The target is the bacterial glycine cleavage system protein H.

Target sequence: MITAHCSLTTVIYYACDIPEDLTYDIERDVWIRFDGEIATLGMTDVAQTRCGKIAAISFRDVGKKIAQGKALATVESAKWVGPFPAPFSCEIVETNEKGFAENILLANKDPYGVGWLVRVRPTNLEAESSHLVTGEAAAERYKERIKELKINCLRCID

Starting minibinder sequence: MLERMKRIVREAFKELGIDDEEMYEEMMQFVDIVADEDDDDEEEFAWMLRALRRKLRLLLRRRRRRRRRQ

Structure prediction before any mutation:
Amino acid sequence: MITAHCSLTTVIYYACDIPEDLTYDIERDVWIRFDGEIATLGMTDVAQTRCGKIAAISFRDVGKKIAQGKALATVESAKWVGPFPAPFSCEIVETNEKGFAENILLANKDPYGVGWLVRVRPTNLEAESSHLVTGEAAAERYKERIKELKINCLRCID
Amino acid sequence: MLERMKRIVREAFKELGIDDEEMYEEMMQFVDIVADEDDDDEEEFAWMLRALRRKLRLLLRRRRRRRRRQ
Repeated sequence: MITAHCSLTTVIYYACDIPEDLTYDIERDVWIRFDGEIATLGMTDVAQTRCGKIAAISFRDVGKKIAQGKALATVESAKWVGPFPAPFSCEIVETNEKGFAENILLANKDPYGVGWLVRVRPTNLEAESSHLVTGEAAAERYKERIKELKINCLRCID
Repeated sequence: MLERMKRIVREAFKELGIDDEEMYEEMMQFVDIVADEDDDDEEEFAWMLRALRRKLRLLLRRRRRRRRRQ
């Protein structure tokens, strides 16, 4: 599991990792991995870098239906408090609360692997997917965003 | 729920004497994302209120840092 995304094609730009096998909501800085009717969601390398070291995450309850753009969780660091927003309307089916209880820095360390935040069932995906990008297009869009933000990505290492 | 949370922010700014438009706008944008318009569940209210308090603490800490530099 951990090595699968590391062995796939990925783009690195200003130390930011942009796996090409994921779907992205670039404006909200959310990565998406679809597996049947379930989507796993997490913070991108850009998102976790901008946030800094996470001190707390507060998840909405499993079973809650969340509209596109609304918070699936709130994330707190020393310098930032903000939402982890839904890239599309969805129902929460699982949270990584147990993982973050064991290591609050999971998303800072491995944002695309063990640092996932929630798994959801999209409820209106046909109507709410036009902003999602994948593959080479996603990589190009993220390079532009990284330049605009003037950011170099950093990961936490044990 | 949304209007309830906005009223709480307005009252907090009044009670604390905060006259900072940028800070107020940031709080209102945060409310728009964390609060659902149709939710009257008290557990959801408690969750949202905790989120608001955390955000306000952060912004107040930033404001104190700016004032000390001046």

All structures and outcomes here were computed, by predicting each complex and assessing its interface, and none was measured.

The first trial made R54N in the binder's third helix, where Arg54 formed a salt bridge with the target's Glu76. The mutant was a poorer predicted binder, so the starting design remained the baseline. Asn54 only grazed the target's Glu76 and Val81, suggesting that the charge pair had been lost with nothing to compensate.

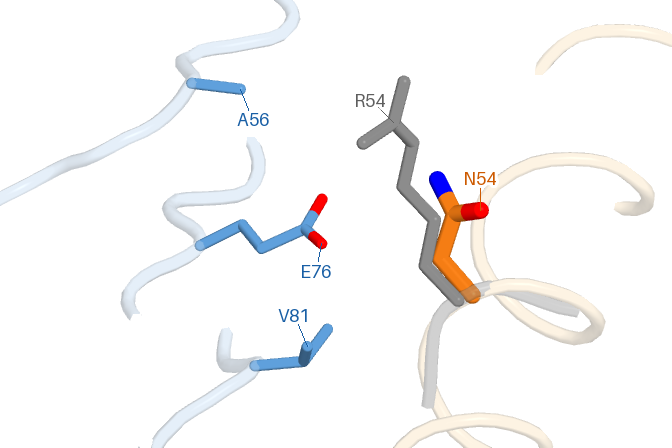
R54N beside the target's Ala56, Glu76 and Val81, with the old side chain gray, the new one orange and target residues blue. These views use one predicted model apiece and draw its polar contacts as dashes; the discussion ignores those that don't recur across predictions.

Next came I33A in the second helix. Ile33 lay against the target's Lys70, Ala71 and Pro83 and shared a backbone hydrogen bond with Ala71. The modelled interface improved, and I33A joined the baseline. Ala33 kept both the hydrogen bond and the Pro83 contact. Isoleucine branches right beside the backbone, and removing that branch may have let the two main chains meet more comfortably.

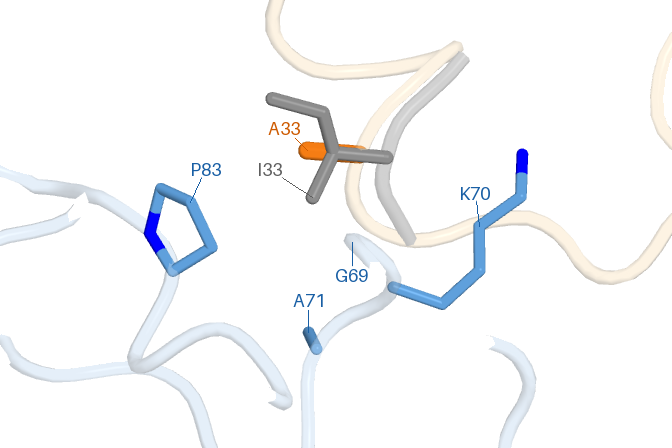
I33A with the target's Lys70, Ala71 and Pro83.

W47Y changed a third-helix tryptophan that rested on the target's Ser58, Arg60, Ala73 and Thr74 and hydrogen-bonded to Ser58 and the Phe59 backbone. The mutation was predicted to destabilize the complex greatly and was dropped. Tyr47 made hydrogen bonds to Ser58 and Thr74, but lost the bond to Phe59 and the packing against Ala73 and Thr74. New polar contacts apparently could not replace the coverage of the broad indole ring.

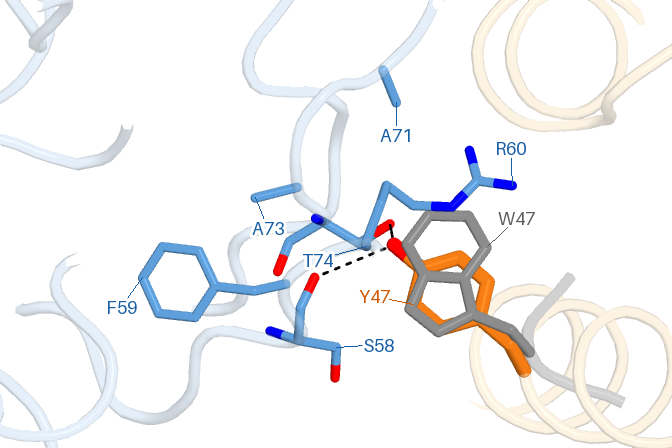
W47Y among the target's Ser58, Phe59, Arg60, Ala73 and Thr74.

In the same helix, E44S replaced a glutamate that formed salt bridges with the target's Arg60 and Lys64 while sitting near its Asp61. This gave a better predicted binder and was carried forward. Ser44 hydrogen-bonded to both basic residues, and the binder's Asp39 gained a salt bridge with Arg60. Serine probably preserved useful polar contacts while relieving repulsion from Asp61.

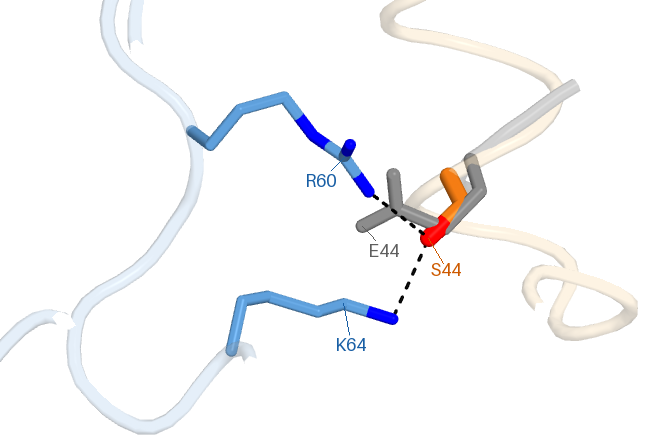
E44S with the target's Arg60 and Lys64.

V34R put a long, charged side chain in the second helix, where Val34 only brushed the target's Arg60, Ala71 and Thr74. The design was a far poorer predicted binder, and valine stayed. The mutant could not be placed reliably on the target, so its contacts were unknown. Crowding or repulsion near Arg60 is a possible cause.

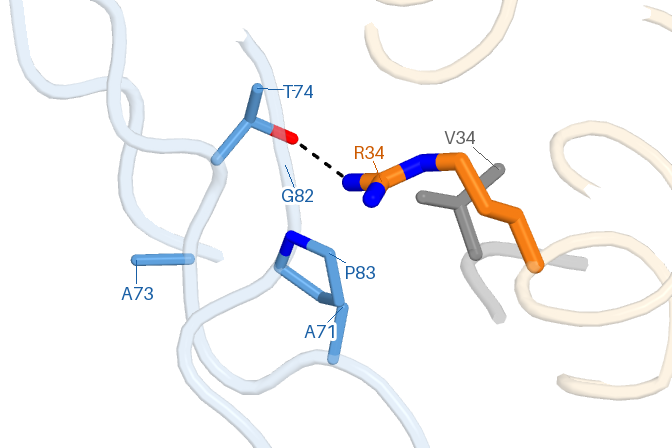
V34R near the target's Ala71, Thr74 and Pro83.

The following trial combined F30T and D32G in the second helix with E43Q and M48R in the third. Phe30 packed against the target's Thr74, Val81, Gly82 and Pro83, and Asp32 had a backbone hydrogen bond to its Lys70. Glu43 sat near the target's Asp61, while Met48 scarcely reached its Arg60. Together the mutations were predicted to destabilize the complex severely, and none was kept. No dependable binding arrangement emerged. Losing the aromatic ring or loosening the helix with glycine might have contributed, but no single mutation could be blamed.

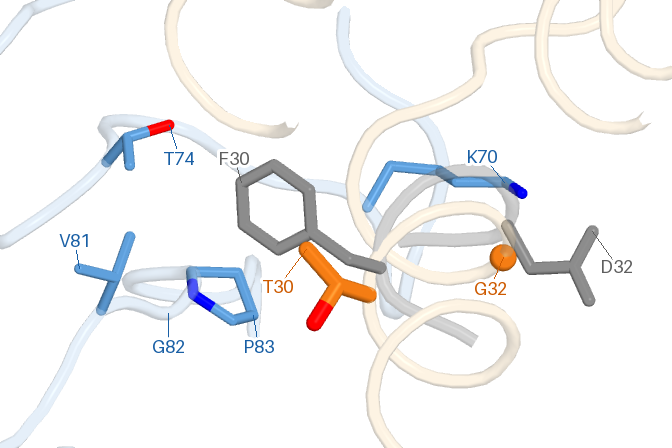
F30T and D32G with the target's Lys70, Thr74, Val81 and Pro83.

D41E, M48E, K55L and L58Y were also tried together. The binder's loop residue Asp41 paired with the target's Lys64, and Met48 grazed its Arg60. In the third helix, Lys55 lay against the target's Val81 and hydrogen-bonded to its backbone, while Leu58 covered the target's Lys79, Trp80 and Val81. The modelled interface deteriorated sharply, leaving the baseline unchanged.

Glu41 had no stable partner and Leu55 kept only its packing, although Glu48 paired with Arg60 and Tyr58 added a bond to the Lys79 backbone. Contacts also shifted elsewhere, with gains at the binder's Val34 and Asp36 and losses at its Phe30, Ala35 and Asp39. The missing Lys55 hydrogen bond was one plausible cost among several.

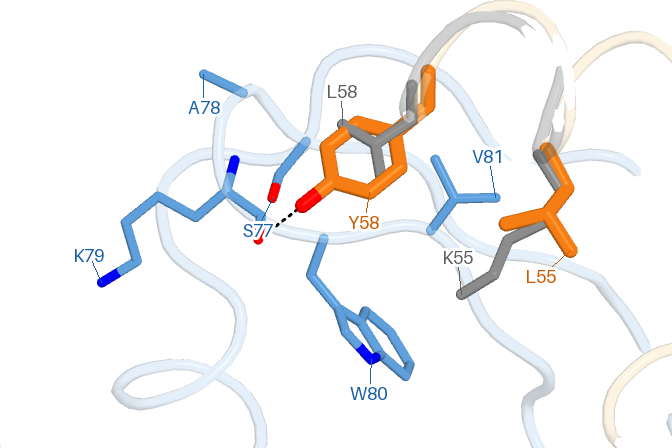
L58Y and K55L beside the target's Lys79, Trp80 and Val81.

A35L enlarged a binder loop residue that made a backbone hydrogen bond to the target's Lys70. The result was a poorer predicted binder and was set aside. Leu35 lost that bond, and the binder's Phe30 and Ala33 each gave up some packing, though Val34 gained some. The added bulk seems to have displaced the loop and the adjoining helix.

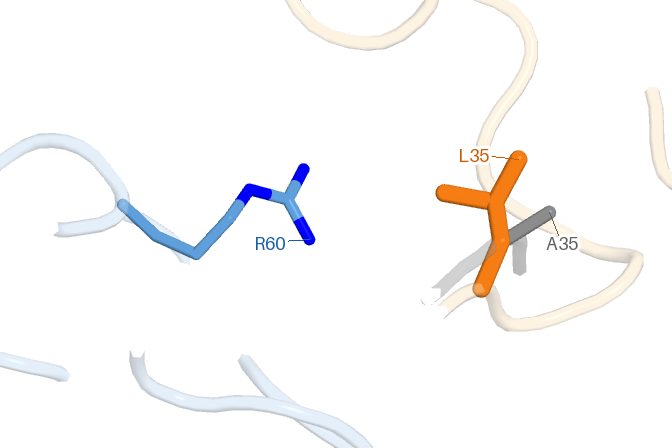
A35L with the target's Arg60.

A33M returned to the alanine that touched the target's Pro83 and bonded to its Ala71 backbone. Predicted binding was essentially unchanged, and alanine was retained. Met33 kept both contacts, while the binder's Phe30 slipped off the target's Thr74. Tolerance of this long, unbranched residue suggests that isoleucine's shape had mattered more than its size.

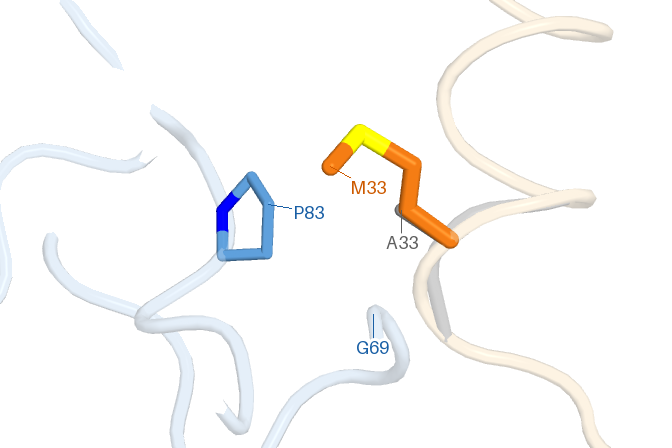
A33M near the target's Gly69 and Pro83.

Another trial joined A33P, R54K, K55R and L58F. In the baseline, Ala33 met the target's Ala71 and Pro83, Arg54 its Glu76, Lys55 its Val81, and Leu58 its stretch from Lys79 to Val81. The set was predicted to destabilize the complex strongly and was discarded. Every new residue kept its predecessor's contacts, but the binder's Phe30 lost its packing against the target's Thr74 and Val81. Proline may have distorted the second helix, although the contacts at the mutated sites did not explain the result.

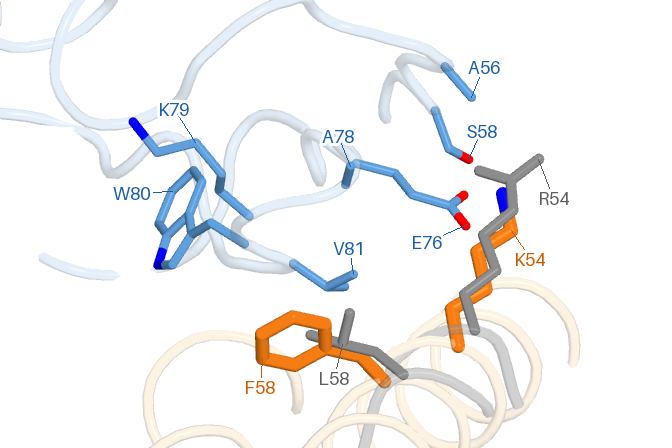
L58F and R54K with the target's Glu76, Lys79, Trp80 and Val81.

D32L removed the charge from a binder residue that held the target's Lys70 through a backbone hydrogen bond. The modelled interface was about as good as before, and the baseline stood. Leu32 made the same bond, which presumably depended little on the side chain.

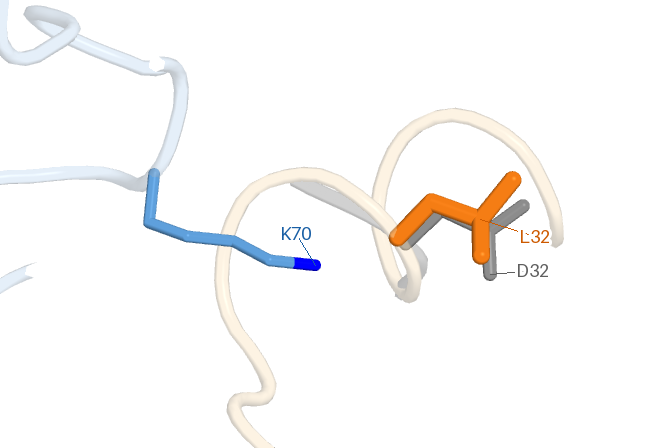
D32L beside the target's Lys70.

With A35Y, an aromatic ring replaced the methyl group of the loop alanine bonded to the target's Lys70. The modelled interface deteriorated, so alanine stayed. Like leucine, tyrosine lost the backbone bond and hardly reached Lys70. A small side chain here probably allowed the loop shape that the bond required.

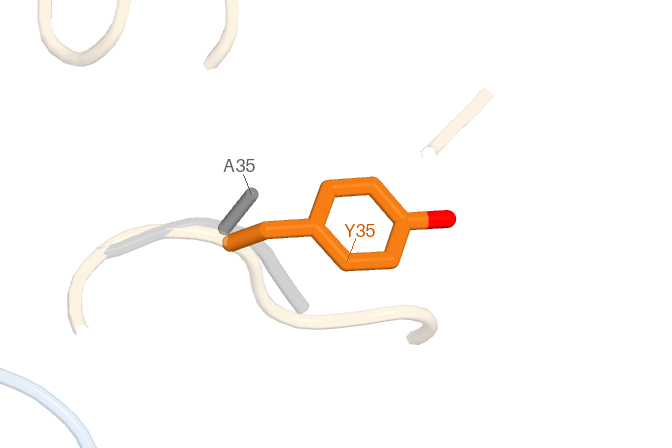
A35Y, with no target residue close enough to be drawn.

D41A took away the loop carboxylate that paired with the target's Lys64. It made little difference to predicted binding and was not adopted. Ala41 only skimmed Lys64, but the binder's Glu43 formed a salt bridge with that lysine, perhaps making up for the loss.

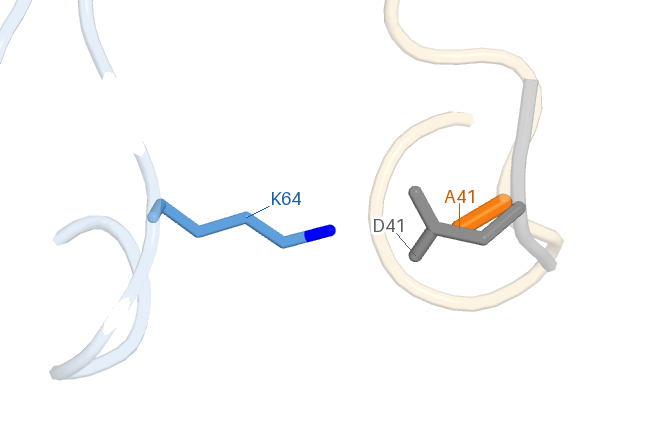
D41A with the target's Lys64.

In the same loop, D39Y replaced an aspartate that bridged to the target's Arg60 and Lys64. The predicted stability of the complex held roughly level, and the baseline was kept. Tyr39 leaned on Lys64 and hydrogen-bonded to the target's Lys65 backbone, while the binder's Asp36 picked up Arg60. Again a neighbouring acid appeared to compensate.

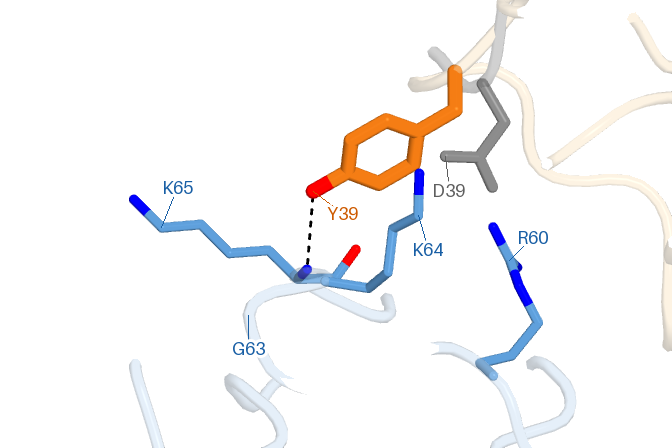
D39Y near the target's Arg60, Lys64 and Lys65.

The next trial combined V31A, E43R, R54A and L58Y. Val31, in the second helix, had no lasting contact with the target. Glu43 lay near the target's like-charged Asp61, Arg54 paired with its Glu76, and Leu58 rested on its Lys79, Trp80 and Val81. The combination was a better predicted binder, and all four mutations entered the baseline.

Arg43 formed a salt bridge with Asp61, and Tyr58 kept the leucine's packing while hydrogen-bonding to the Lys79 backbone. Ala31 still had no steady partner, and Ala54 gave up the Glu76 bridge. Elsewhere, the binder's Asp32 gained a salt bridge with the target's Lys70, and Phe30 lost touch with the target's Val81. Turning repulsion into attraction and adding a hydrogen bond may have outweighed the losses, but the credit could not be divided, and L58Y had also appeared in a far poorer predicted binder.

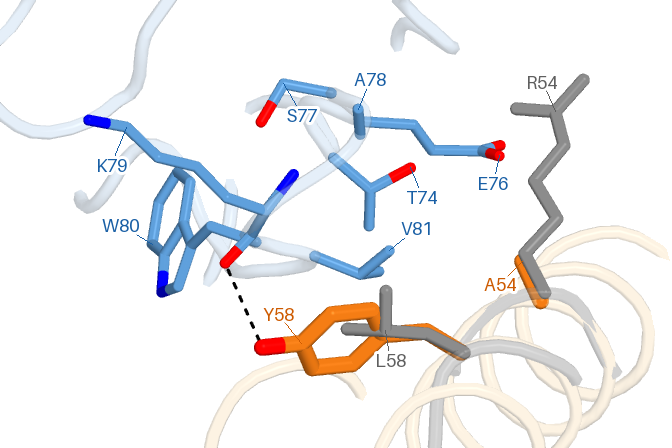
L58Y and R54A with the target's Glu76, Lys79, Trp80 and Val81.

D32N neutralized the aspartate that now held the target's Lys70 by both a backbone hydrogen bond and a salt bridge. The modelled interface neither improved nor deteriorated appreciably, and aspartate remained. Asn32 kept only the hydrogen bond, implying that the salt bridge added little.

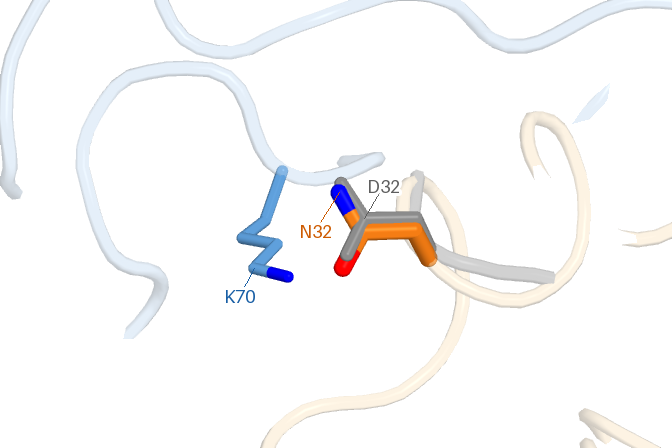
D32N beside the target's Lys70.

Y24F removed the hydroxyl from a second-helix tyrosine that had no consistent target contact. The mutant was a comparable predicted binder and was not carried forward. Phe24 likewise did not engage the target, which probably explains the lack of effect.

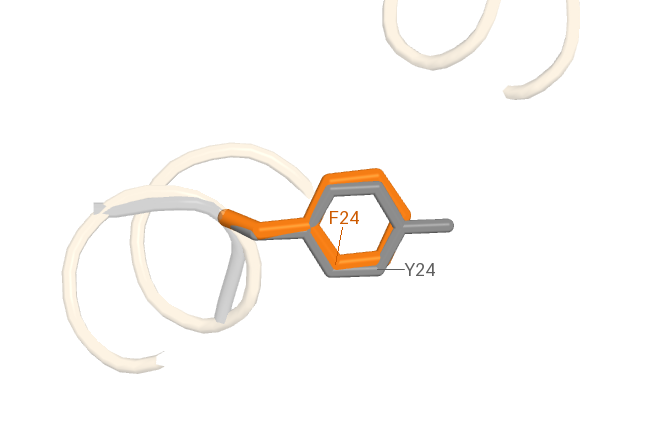
Y24F, with no target residue near enough to show.

S44V exchanged the serine that hydrogen-bonded to the target's Arg60 and Lys64 for a branched, nonpolar residue. This was predicted to destabilize the complex markedly, and serine was kept. Val44 made only glancing contact with either residue. The binder's Ala35 also lost its bond to the target's Lys70, and its Asp36 replaced Asp39 as the partner of Arg60. Lacking a hydroxyl, valine probably left the charged groups less well satisfied and unsettled the nearby loop.

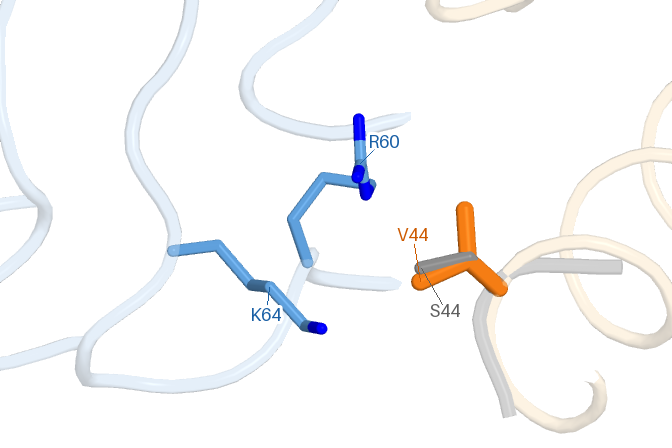
S44V with the target's Arg60 and Lys64.

The best design overall carried V31A, I33A, E43R, E44S, R54A and L58Y. It was a far better predicted binder than the starting design, and its interface was modelled with confidence.

Final sequence: MLERMKRIVREAFKELGIDDEEMYEEMMQFADAVADEDDDDERSFAWMLRALRAKLRYLLRRRRRRRRRQ

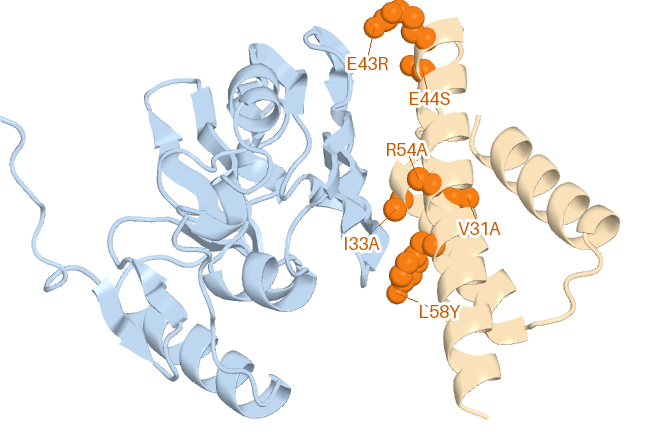
The whole final complex, with the target pale blue, the binder pale orange and side chains that differ from the start as orange spheres.

For this target, the predictions favor aromatic packing supported by hydrogen bonds to the backbone. Binder position 47 prefers tryptophan over tyrosine to cover the target's Ser58 to Arg60, Ala73 and Thr74. Phe30 lies on the target's Thr74, Gly82 and Pro83, while Lys55 and Tyr58 pack along its Lys79 to Val81 and bond to that backbone, though these three binder positions were only varied in combinations. Near the target's Lys70 and Ala71, the models favor an unbranched residue, alanine or methionine, at binder position 33 and a small one at 35.

Around the target's mixed charges at Arg60, Asp61 and Lys64, they favor a small, neutral hydrogen-bonding residue at binder position 44 beside an acidic loop, and possibly a positive residue at 43. Binder positions 24, 32, 39 and 41 each tolerated the single mutations tried. The predictions argue against bulk at 35, arginine at 34, valine at 44, shrinking Trp47, and giving up the salt bridge to the target's Glu76 without gains elsewhere.